# Substitutions in a minibinder against an antitoxin domain

The starting design is a 90-residue minibinder that rests its strands and adjoining loops against a largely helical target, the antitoxin Xre/MbcA/ParS-like toxin-binding domain-containing protein from Eubacteriales.

Target sequence: MDMLEFFLNEYEEEAWNRFASCFEDVNIQINGVPQEIVNVIFNILGDNTGYDWLHKSLHKFDGKSAIELLKTKKGEKALKAFIMRLPN

Starting binder: MSSSKLLYPERFDTLDEALEEAEEQAEEAKEEYGEPVEESELEYDPEYGVHMQILIFEDPDSEEGEYIEHDIIIRELYNGKYLVKVIKTT

Modelled complex:
Amino acid sequence: MDMLEFFLNEYEEEAWNRFASCFEDVNIQINGVPQEIVNVIFNILGDNTGYDWLHKSLHKFDGKSAIELLKTKKGEKALKAFIMRLPN
Amino acid sequence: MSSSKLLYPERFDTLDEALEEAEEQAEEAKEEYGEPVEESELEYDPEYGVHMQILIFEDPDSEEGEYIEHDIIIRELYNGKYLVKVIKTT
């Protein structure tokens, strides 16, 4: 099964907006990563681990990293759906 | 294949508030689906740093006796606050 298409189909914009609203803004910006995603990841993992996570190869996405997925809108939506279901 | 969906995420200042909300979410699920066929305690998982309770209900709309699972999760955030979320799996 193509996990990108699976998570893309599971993505719901309203669910993401409510989920993301639970996380405070952090004073860290990462090029190529929407601030709402930085806020979620850094509040969950902390700044050093969160930075590493964003660059980490994700087995579920055939080794693509979060930053690589974020190069497309489909990848961004799939990543958001994936994040909402952590820890799995 | 099973499908999962995030329900009712909310942030709380204290663990006690998060625990009260987790109890309320379990009661709301029981009001919707009746008594669960399986119900765990709300237990801390040190591997993931979360408290989790699992409720399994019979799906009232299923012709094949399928189940509905609610995972009620409390996660401590790096700012010292707590996220409560419910993941529904069917």

The binder's Leu6, Pro9, Leu77 and Leu83 cover a hydrophobic surface that includes target Phe19, Cys22, Phe23, Ile44 and Met84. Around it, binder Ser4, Arg11, Tyr78 and Lys85 are among the residues supplying hydrogen bonds.

All structures and binding changes described here come from computational prediction, and none has been measured. Each mutant is built on, and compared with, the best design so far, called the incumbent.

## Arg11 to Pro

Once arginine 11 is changed to proline, the predicted interaction with the target is severely undermined. Arg11 lies against target Cys22 and hydrogen-bonds to its backbone, whereas the mutant cannot be placed reliably. Proline cannot donate that bond and may also distort the first strand. Arginine stays.

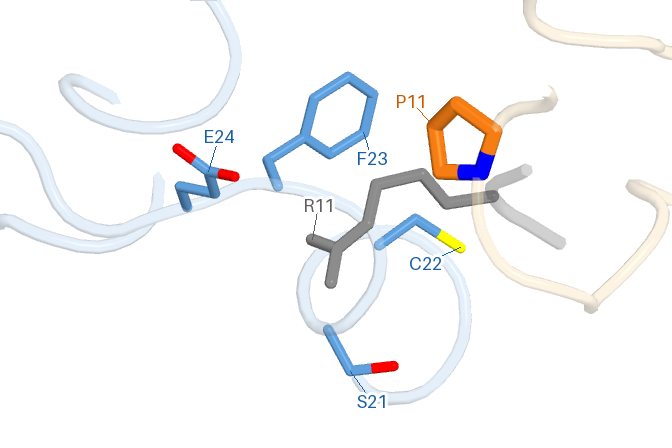
Arginine 11 to proline, with the old side chain in gray, the new in orange, and target Ser21, Cys22, Phe23 and Glu24 in blue. Dashes in these pictures mark polar contacts in a single prediction; only those that persist from model to model count as bonds in the text.

## Glu10 to Gly and His51 to Tyr

Changing glutamate 10 to glycine and histidine 51 to tyrosine is predicted to make the design bind better, and both are carried forward. Binder position 10 only grazes target Cys22 before and after, position 51 has no persistent target contact, and binder Pro9 loses a backbone hydrogen bond to target Arg18. The contacts do not explain the gain.

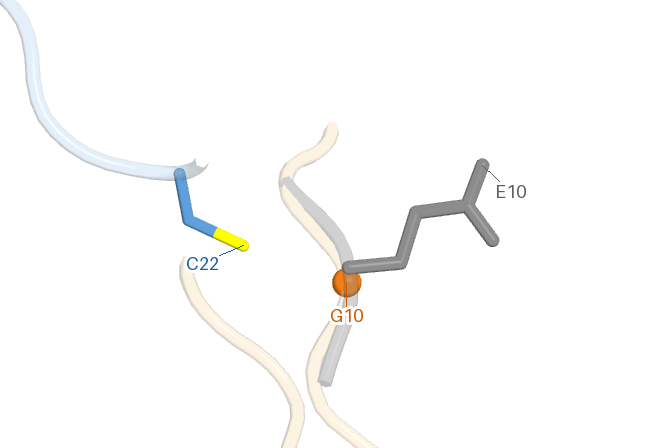
Glutamate 10 to glycine, beside target Cys22.

## Gly10 to Ser and Lys81 to Arg

In this model, changing glycine 10 to serine and lysine 81 to arginine appears to leave the design far worse at binding. Ser10 still skims target Cys22, and Arg81 keeps the salt bridge to target Glu24. However, binder Asn79 loses its hydrogen bond to that glutamate, and binder Ile73 leaves target Pro87. Either substitution could have shifted the fit, and neither is kept.

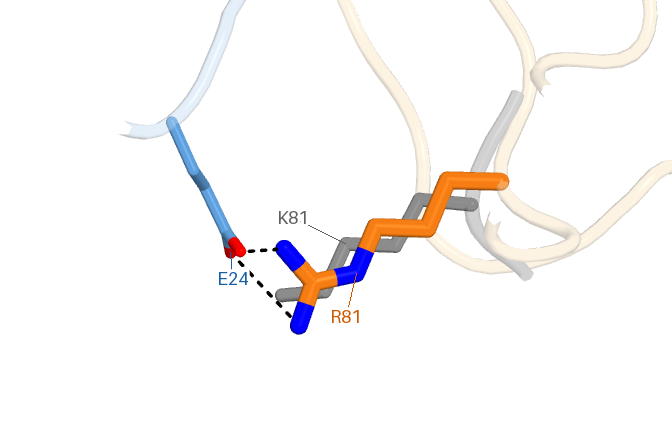
Lysine 81 to arginine, beside target Glu24.

## Tyr48 to Ser and Lys85 to Arg

When tyrosine 48 to serine and lysine 85 to arginine are introduced into the incumbent, predicted binding is essentially unchanged. Serine gives up most of the tyrosine's contact with target Asn88. Arginine, a long cationic donor like lysine, preserves the hydrogen bonds to the backbone of target Met84 and Leu86. The incumbent stands.

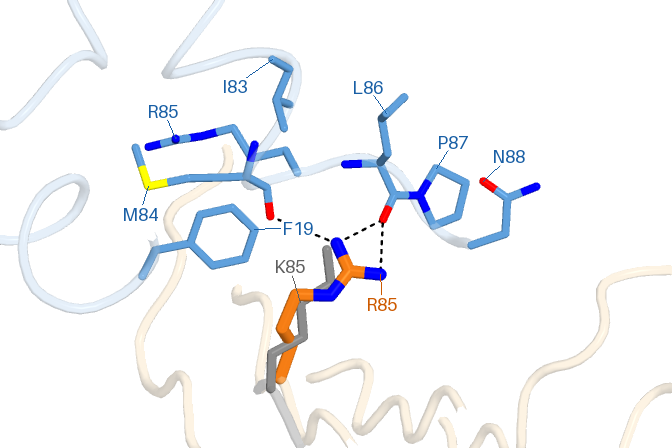
Lysine 85 to arginine, with target Phe19 and Ile83 through Asn88.

## Ser3 to Arg and Leu83 to Trp

Once serine 3 to arginine and leucine 83 to tryptophan are in the sequence, affinity is expected to be much lower. In the incumbent, Ser3 hydrogen-bonds to target Glu10 and Leu83 sits on target Cys22 and Phe23. The mutant finds no dependable binding mode and is discarded. Tryptophan may overfill the site, although its effect cannot be separated from the arginine's.

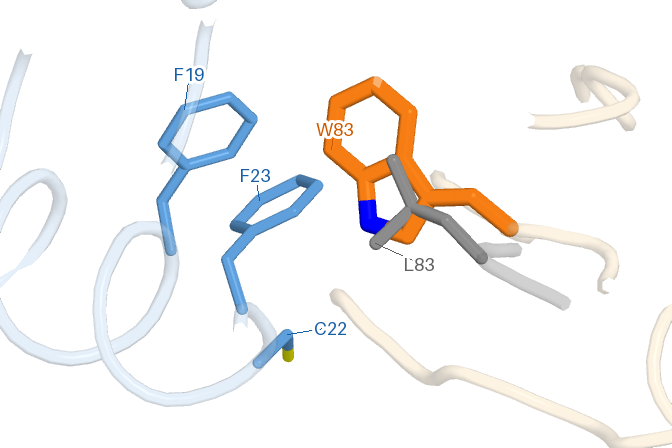
Leucine 83 to tryptophan, with target Phe19, Cys22 and Phe23.

## Tyr48 to Leu

The computed affinity after changing tyrosine 48 to leucine falls far below the incumbent's. Tyr48 leans from a binder loop onto target Asn88, while the mutant's placement is uncertain. Since serine is tolerated here alongside Arg85, loss of the ring is an incomplete explanation. Tyrosine remains.

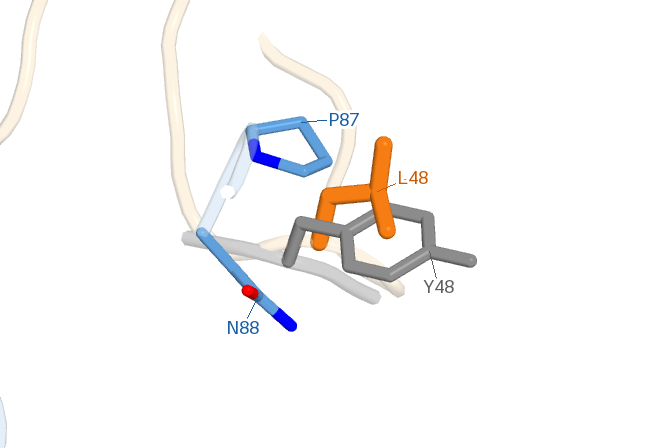
Tyrosine 48 to leucine, overlaid on the earlier design's pose near target Pro87 and Asn88.

## Glu63 to Pro

Once glutamate 63 is changed to proline, the modelled interaction is strengthened, and this mutant becomes the incumbent. Neither residue makes lasting contact with the target, so the contacts offer no explanation. Proline restricts backbone rotation and may help indirectly by stiffening this binder loop.

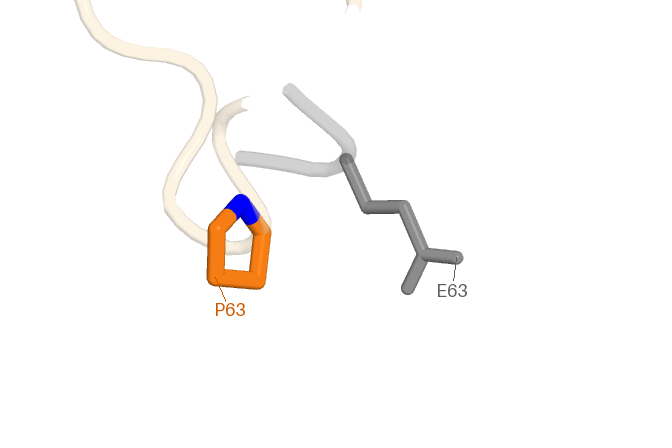
Glutamate 63 to proline, with no target residue near enough to draw.

## Pro9 to Asp and Ile73 to Tyr

Changing proline 9 to aspartate and isoleucine 73 to tyrosine makes the design bind far worse in the prediction. The incumbent's Pro9 rests on target Arg18 and Phe19, and its Ile73 on target Pro87; the mutant has no well-defined bound position. A charge beside the phenylalanine or extra bulk on the fifth strand could be responsible. Both substitutions are dropped.

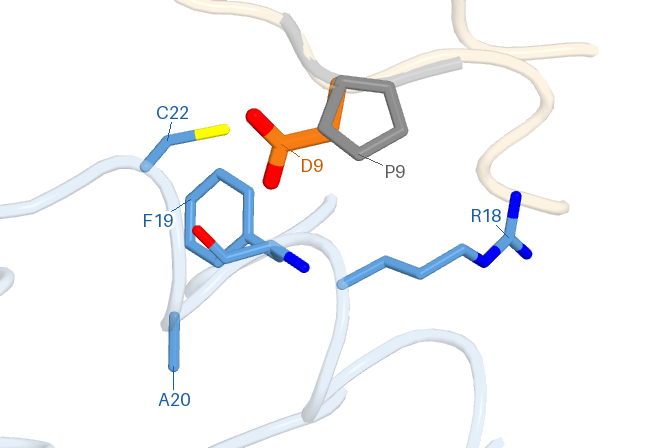
Proline 9 to aspartate, overlaid on the earlier design's pose near target Arg18, Phe19 and Cys22.

## Pro9 to Lys

In this model, proline 9 to lysine appears to leave the binder much poorer at binding. Again no reliable arrangement emerges, this time with only the proline replaced. Both charges have now fared badly, suggesting that the surface formed by target Arg18 and Phe19 prefers a compact nonpolar partner, or that proline's backbone shape matters. Pro9 is retained.

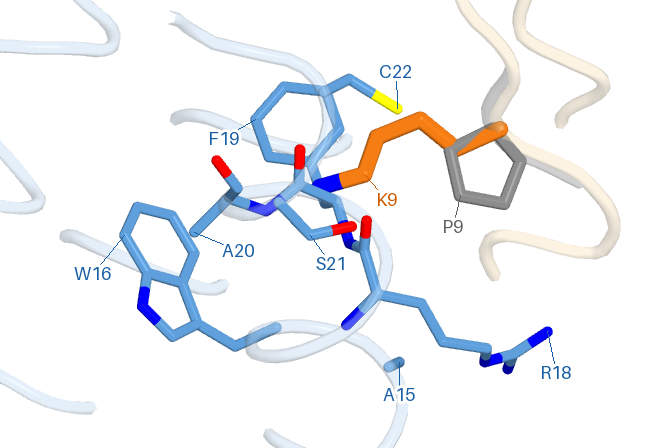
Proline 9 to lysine, overlaid on the earlier design's pose near target Ala15, Arg18 and Phe19.

## Tyr78 to Val and Thr89 to Phe

When tyrosine 78 to valine and threonine 89 to phenylalanine enter the incumbent, predicted binding improves, and both are adopted. Val78 keeps the loop's backbone-to-backbone hydrogen bond with target Asn43 and now nestles against that residue, where tyrosine lay on target Leu45 and Gly46. Position 89 makes no consistent contact in either form. Elsewhere, binder Met1 gains contact with target Met3, and binder Ser4 a hydrogen bond to target Glu10. These additions may underlie the gain, which cannot be assigned to one substitution.

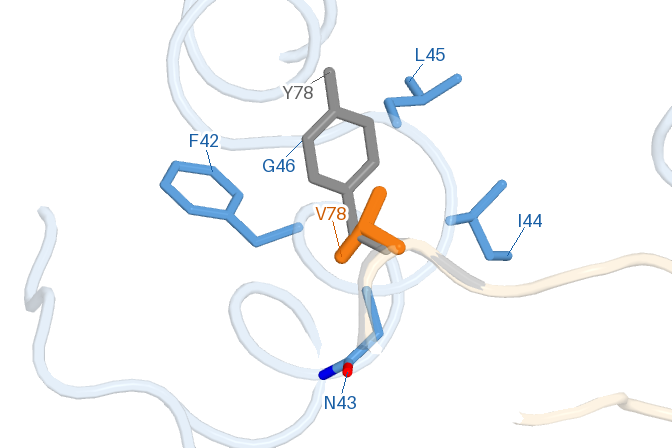
Tyrosine 78 to valine, beside target Phe42 through Gly46.

## Leu6 to Val and Leu83 to Ile

With leucine 6 to valine and leucine 83 to isoleucine in the sequence, affinity is expected to be lower. Both leucines touch target Phe19, and neither replacement does: Val6 lies on target Met84 and Arg85, and Ile83 keeps only target Cys22 and Phe23. Binder Val50 gains contact with target Pro87, but binder Asn79 loses its bond to target Glu24. The β-branched side chains seem less able to reach the phenylalanine, and the leucines stay.

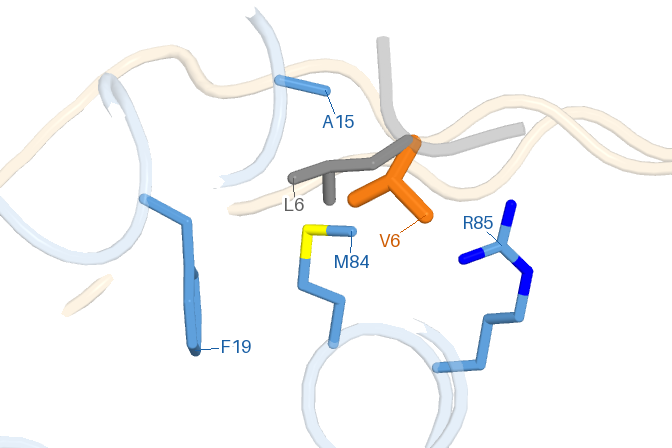
Leucine 6 to valine, with target Ala15, Phe19, Met84 and Arg85.

## Leu19 to Lys and Tyr48 to Leu

The predicted affinity conferred by leucine 19 to lysine and tyrosine 48 to leucine roughly equals that of the incumbent, which is retained. Binder position 19, in the first helix, has no stable target contact. Leu48 rests on target Pro87, as Tyr48 now does. The same substitution was very costly earlier, so its effect appears to depend on the surrounding sequence.

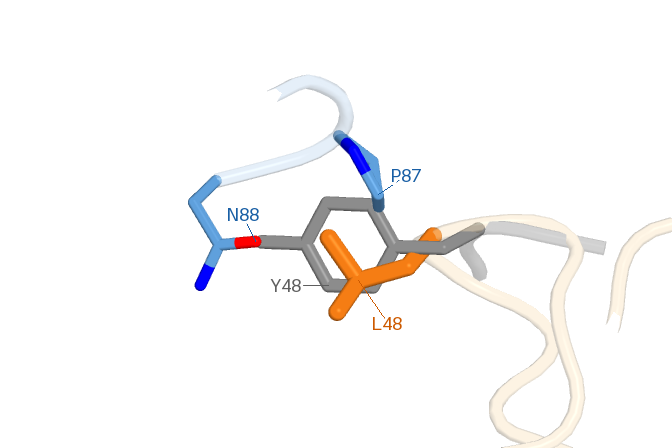
Tyrosine 48 to leucine, beside target Pro87 and Asn88.

## Leu77 to Ile and Lys85 to Tyr

Once leucine 77 is changed to isoleucine and lysine 85 to tyrosine, the computed interaction is greatly weakened. Ile77 holds target Phe23 and Asn43 but loses Ile44, while Tyr85 bonds to the target backbone at Leu86 and no longer at Met84. Binder Arg75 gains a bond to the Leu86 backbone, but binder Met1 leaves target Met3 and Phe6. Poorer packing and the lost hydrogen bond may both contribute, and the pair is rejected.

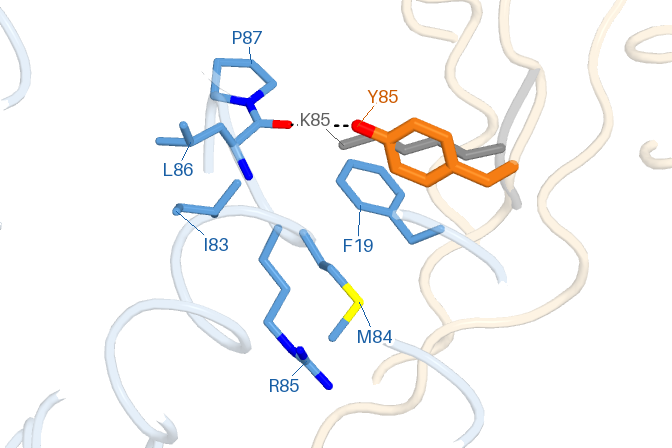
Lysine 85 to tyrosine, with target Phe19 and Ile83 through Pro87.

## Leu77 to Tyr

Leucine 77 to tyrosine is predicted to make the design bind far worse. Tyr77 also loses target Ile44, and it hydrogen-bonds to the backbone of target Cys22 as binder Arg11 ceases to. Binder Val78 gains target Leu45 and Gly46, but the binder's Asn79 and Met1 lose target Glu24 and Met3, respectively. The larger polar ring seems to displace established interactions, and leucine is kept.

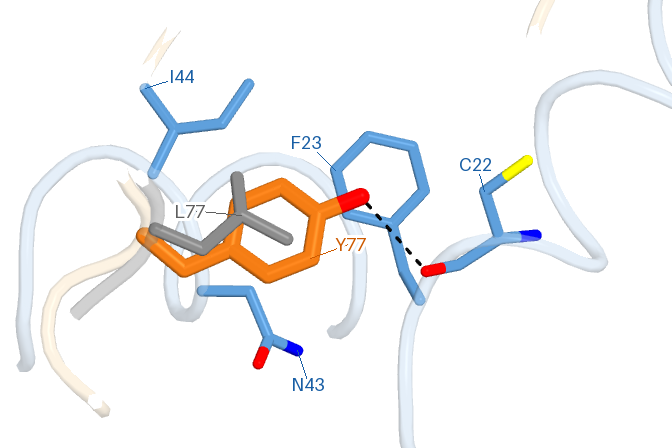
Leucine 77 to tyrosine, with target Cys22, Phe23, Asn43 and Ile44.

## Lys5 to Gln and Leu6 to Tyr

In this model, lysine 5 to glutamine with leucine 6 to tyrosine appears to leave a weaker binder. Position 5 is marginal to the interface in both forms, and Tyr6 still covers target Phe19 and Met84. Binder Ser4, however, loses its backbone hydrogen bond to target Arg85, perhaps because the larger ring nudges the strand away. Neither substitution is kept.

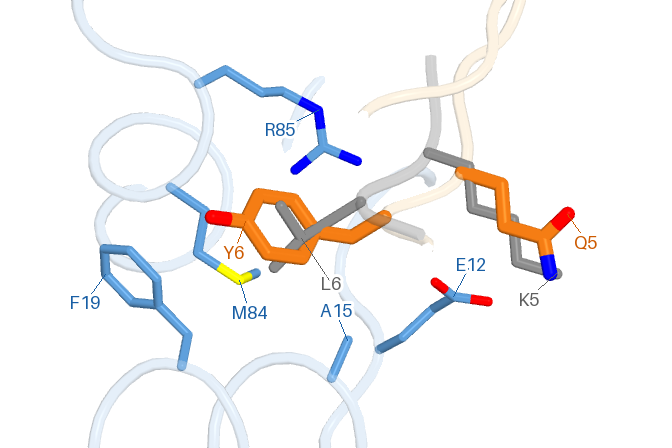
Leucine 6 to tyrosine and lysine 5 to glutamine, with target Glu12, Phe19, Met84 and Arg85.

## Glu69 to Gln and Arg75 to Phe

When glutamate 69 to glutamine and arginine 75 to phenylalanine are introduced, modelled binding stays about the same. Position 69 does not steadily engage the target, and Phe75 lies on target Ile44 as the arginine does. That contact probably relies on nonpolar surface more than on charge. The incumbent is unchanged.

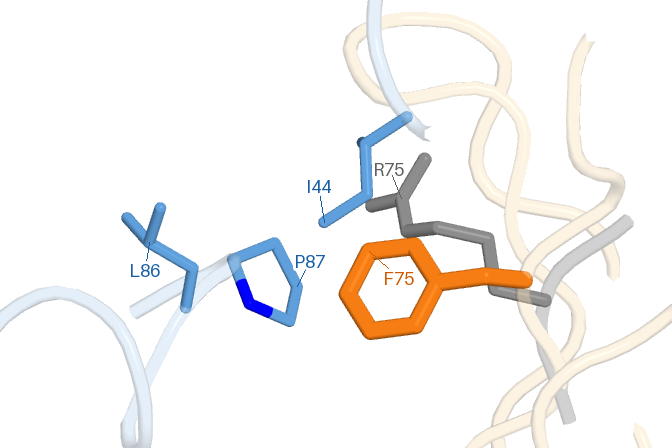
Arginine 75 to phenylalanine, with target Ile44, Leu86 and Pro87.

## Ser4 to Arg and Lys5 to Glu

Once serine 4 to arginine and lysine 5 to glutamate are in the sequence, predicted affinity is much lower. Ser4 hydrogen-bonds to target Glu10 and Arg85 through both backbone and side chain. Arg4 lies against Arg85 but retains only the backbone bond to it, and brings its positive charge near target Lys60. Glu5 stays peripheral, and binder Met1 loses target Met3. Lost bonds and repulsion are plausible causes, though the substitutions are not separated. Both are discarded.

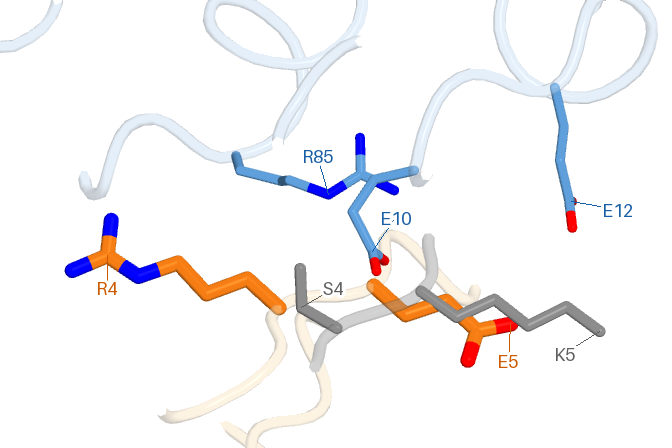
Serine 4 to arginine and lysine 5 to glutamate, with target Glu10, Glu12 and Arg85.

## The final design and the target's preferences

The best design overall carries glutamate 10 to glycine, histidine 51 to tyrosine, glutamate 63 to proline, tyrosine 78 to valine and threonine 89 to phenylalanine. It is predicted to bind far better than the starting design, through a confidently modelled interface.

Final binder: MSSSKLLYPGRFDTLDEALEEAEEQAEEAKEEYGEPVEESELEYDPEYGVYMQILIFEDPDSPEGEYIEHDIIIRELVNGKYLVKVIKFT

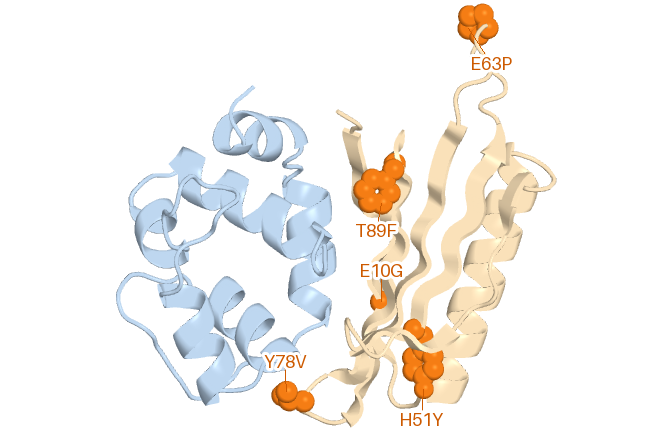
The final complex, with the target in pale blue, the binder in pale orange and side chains that differ from the start as orange spheres.

The predictions favor conserving the center of the interface, since the gains come from substitutions at its edge or away from it. Binder position 75 accepts arginine or phenylalanine against target Ile44, position 78 keeps its backbone bond to target Asn43 with tyrosine or valine, and tolerance at position 48 depends on context.

At the center, the favored side chains are nonpolar and moderate in size: binder Leu6, Pro9 and Leu83 around target Phe19, and Leu77 spanning target Phe23 and Ile44. Around them, the predictions favor a small hydroxyl at position 4 for target Glu10 and Arg85, arginine at 11 for the target Cys22 backbone, and lysine or arginine at 85 for the backbone of target Met84 and Leu86. Binder Arg11, Asn79 and Lys81 together engage target Glu24. The changes to avoid, several seen only in pairs, are charge at position 9, proline at 11, a bulky cation at 4, tyrosine at 85, and aromatic or β-branched replacements for the central leucines.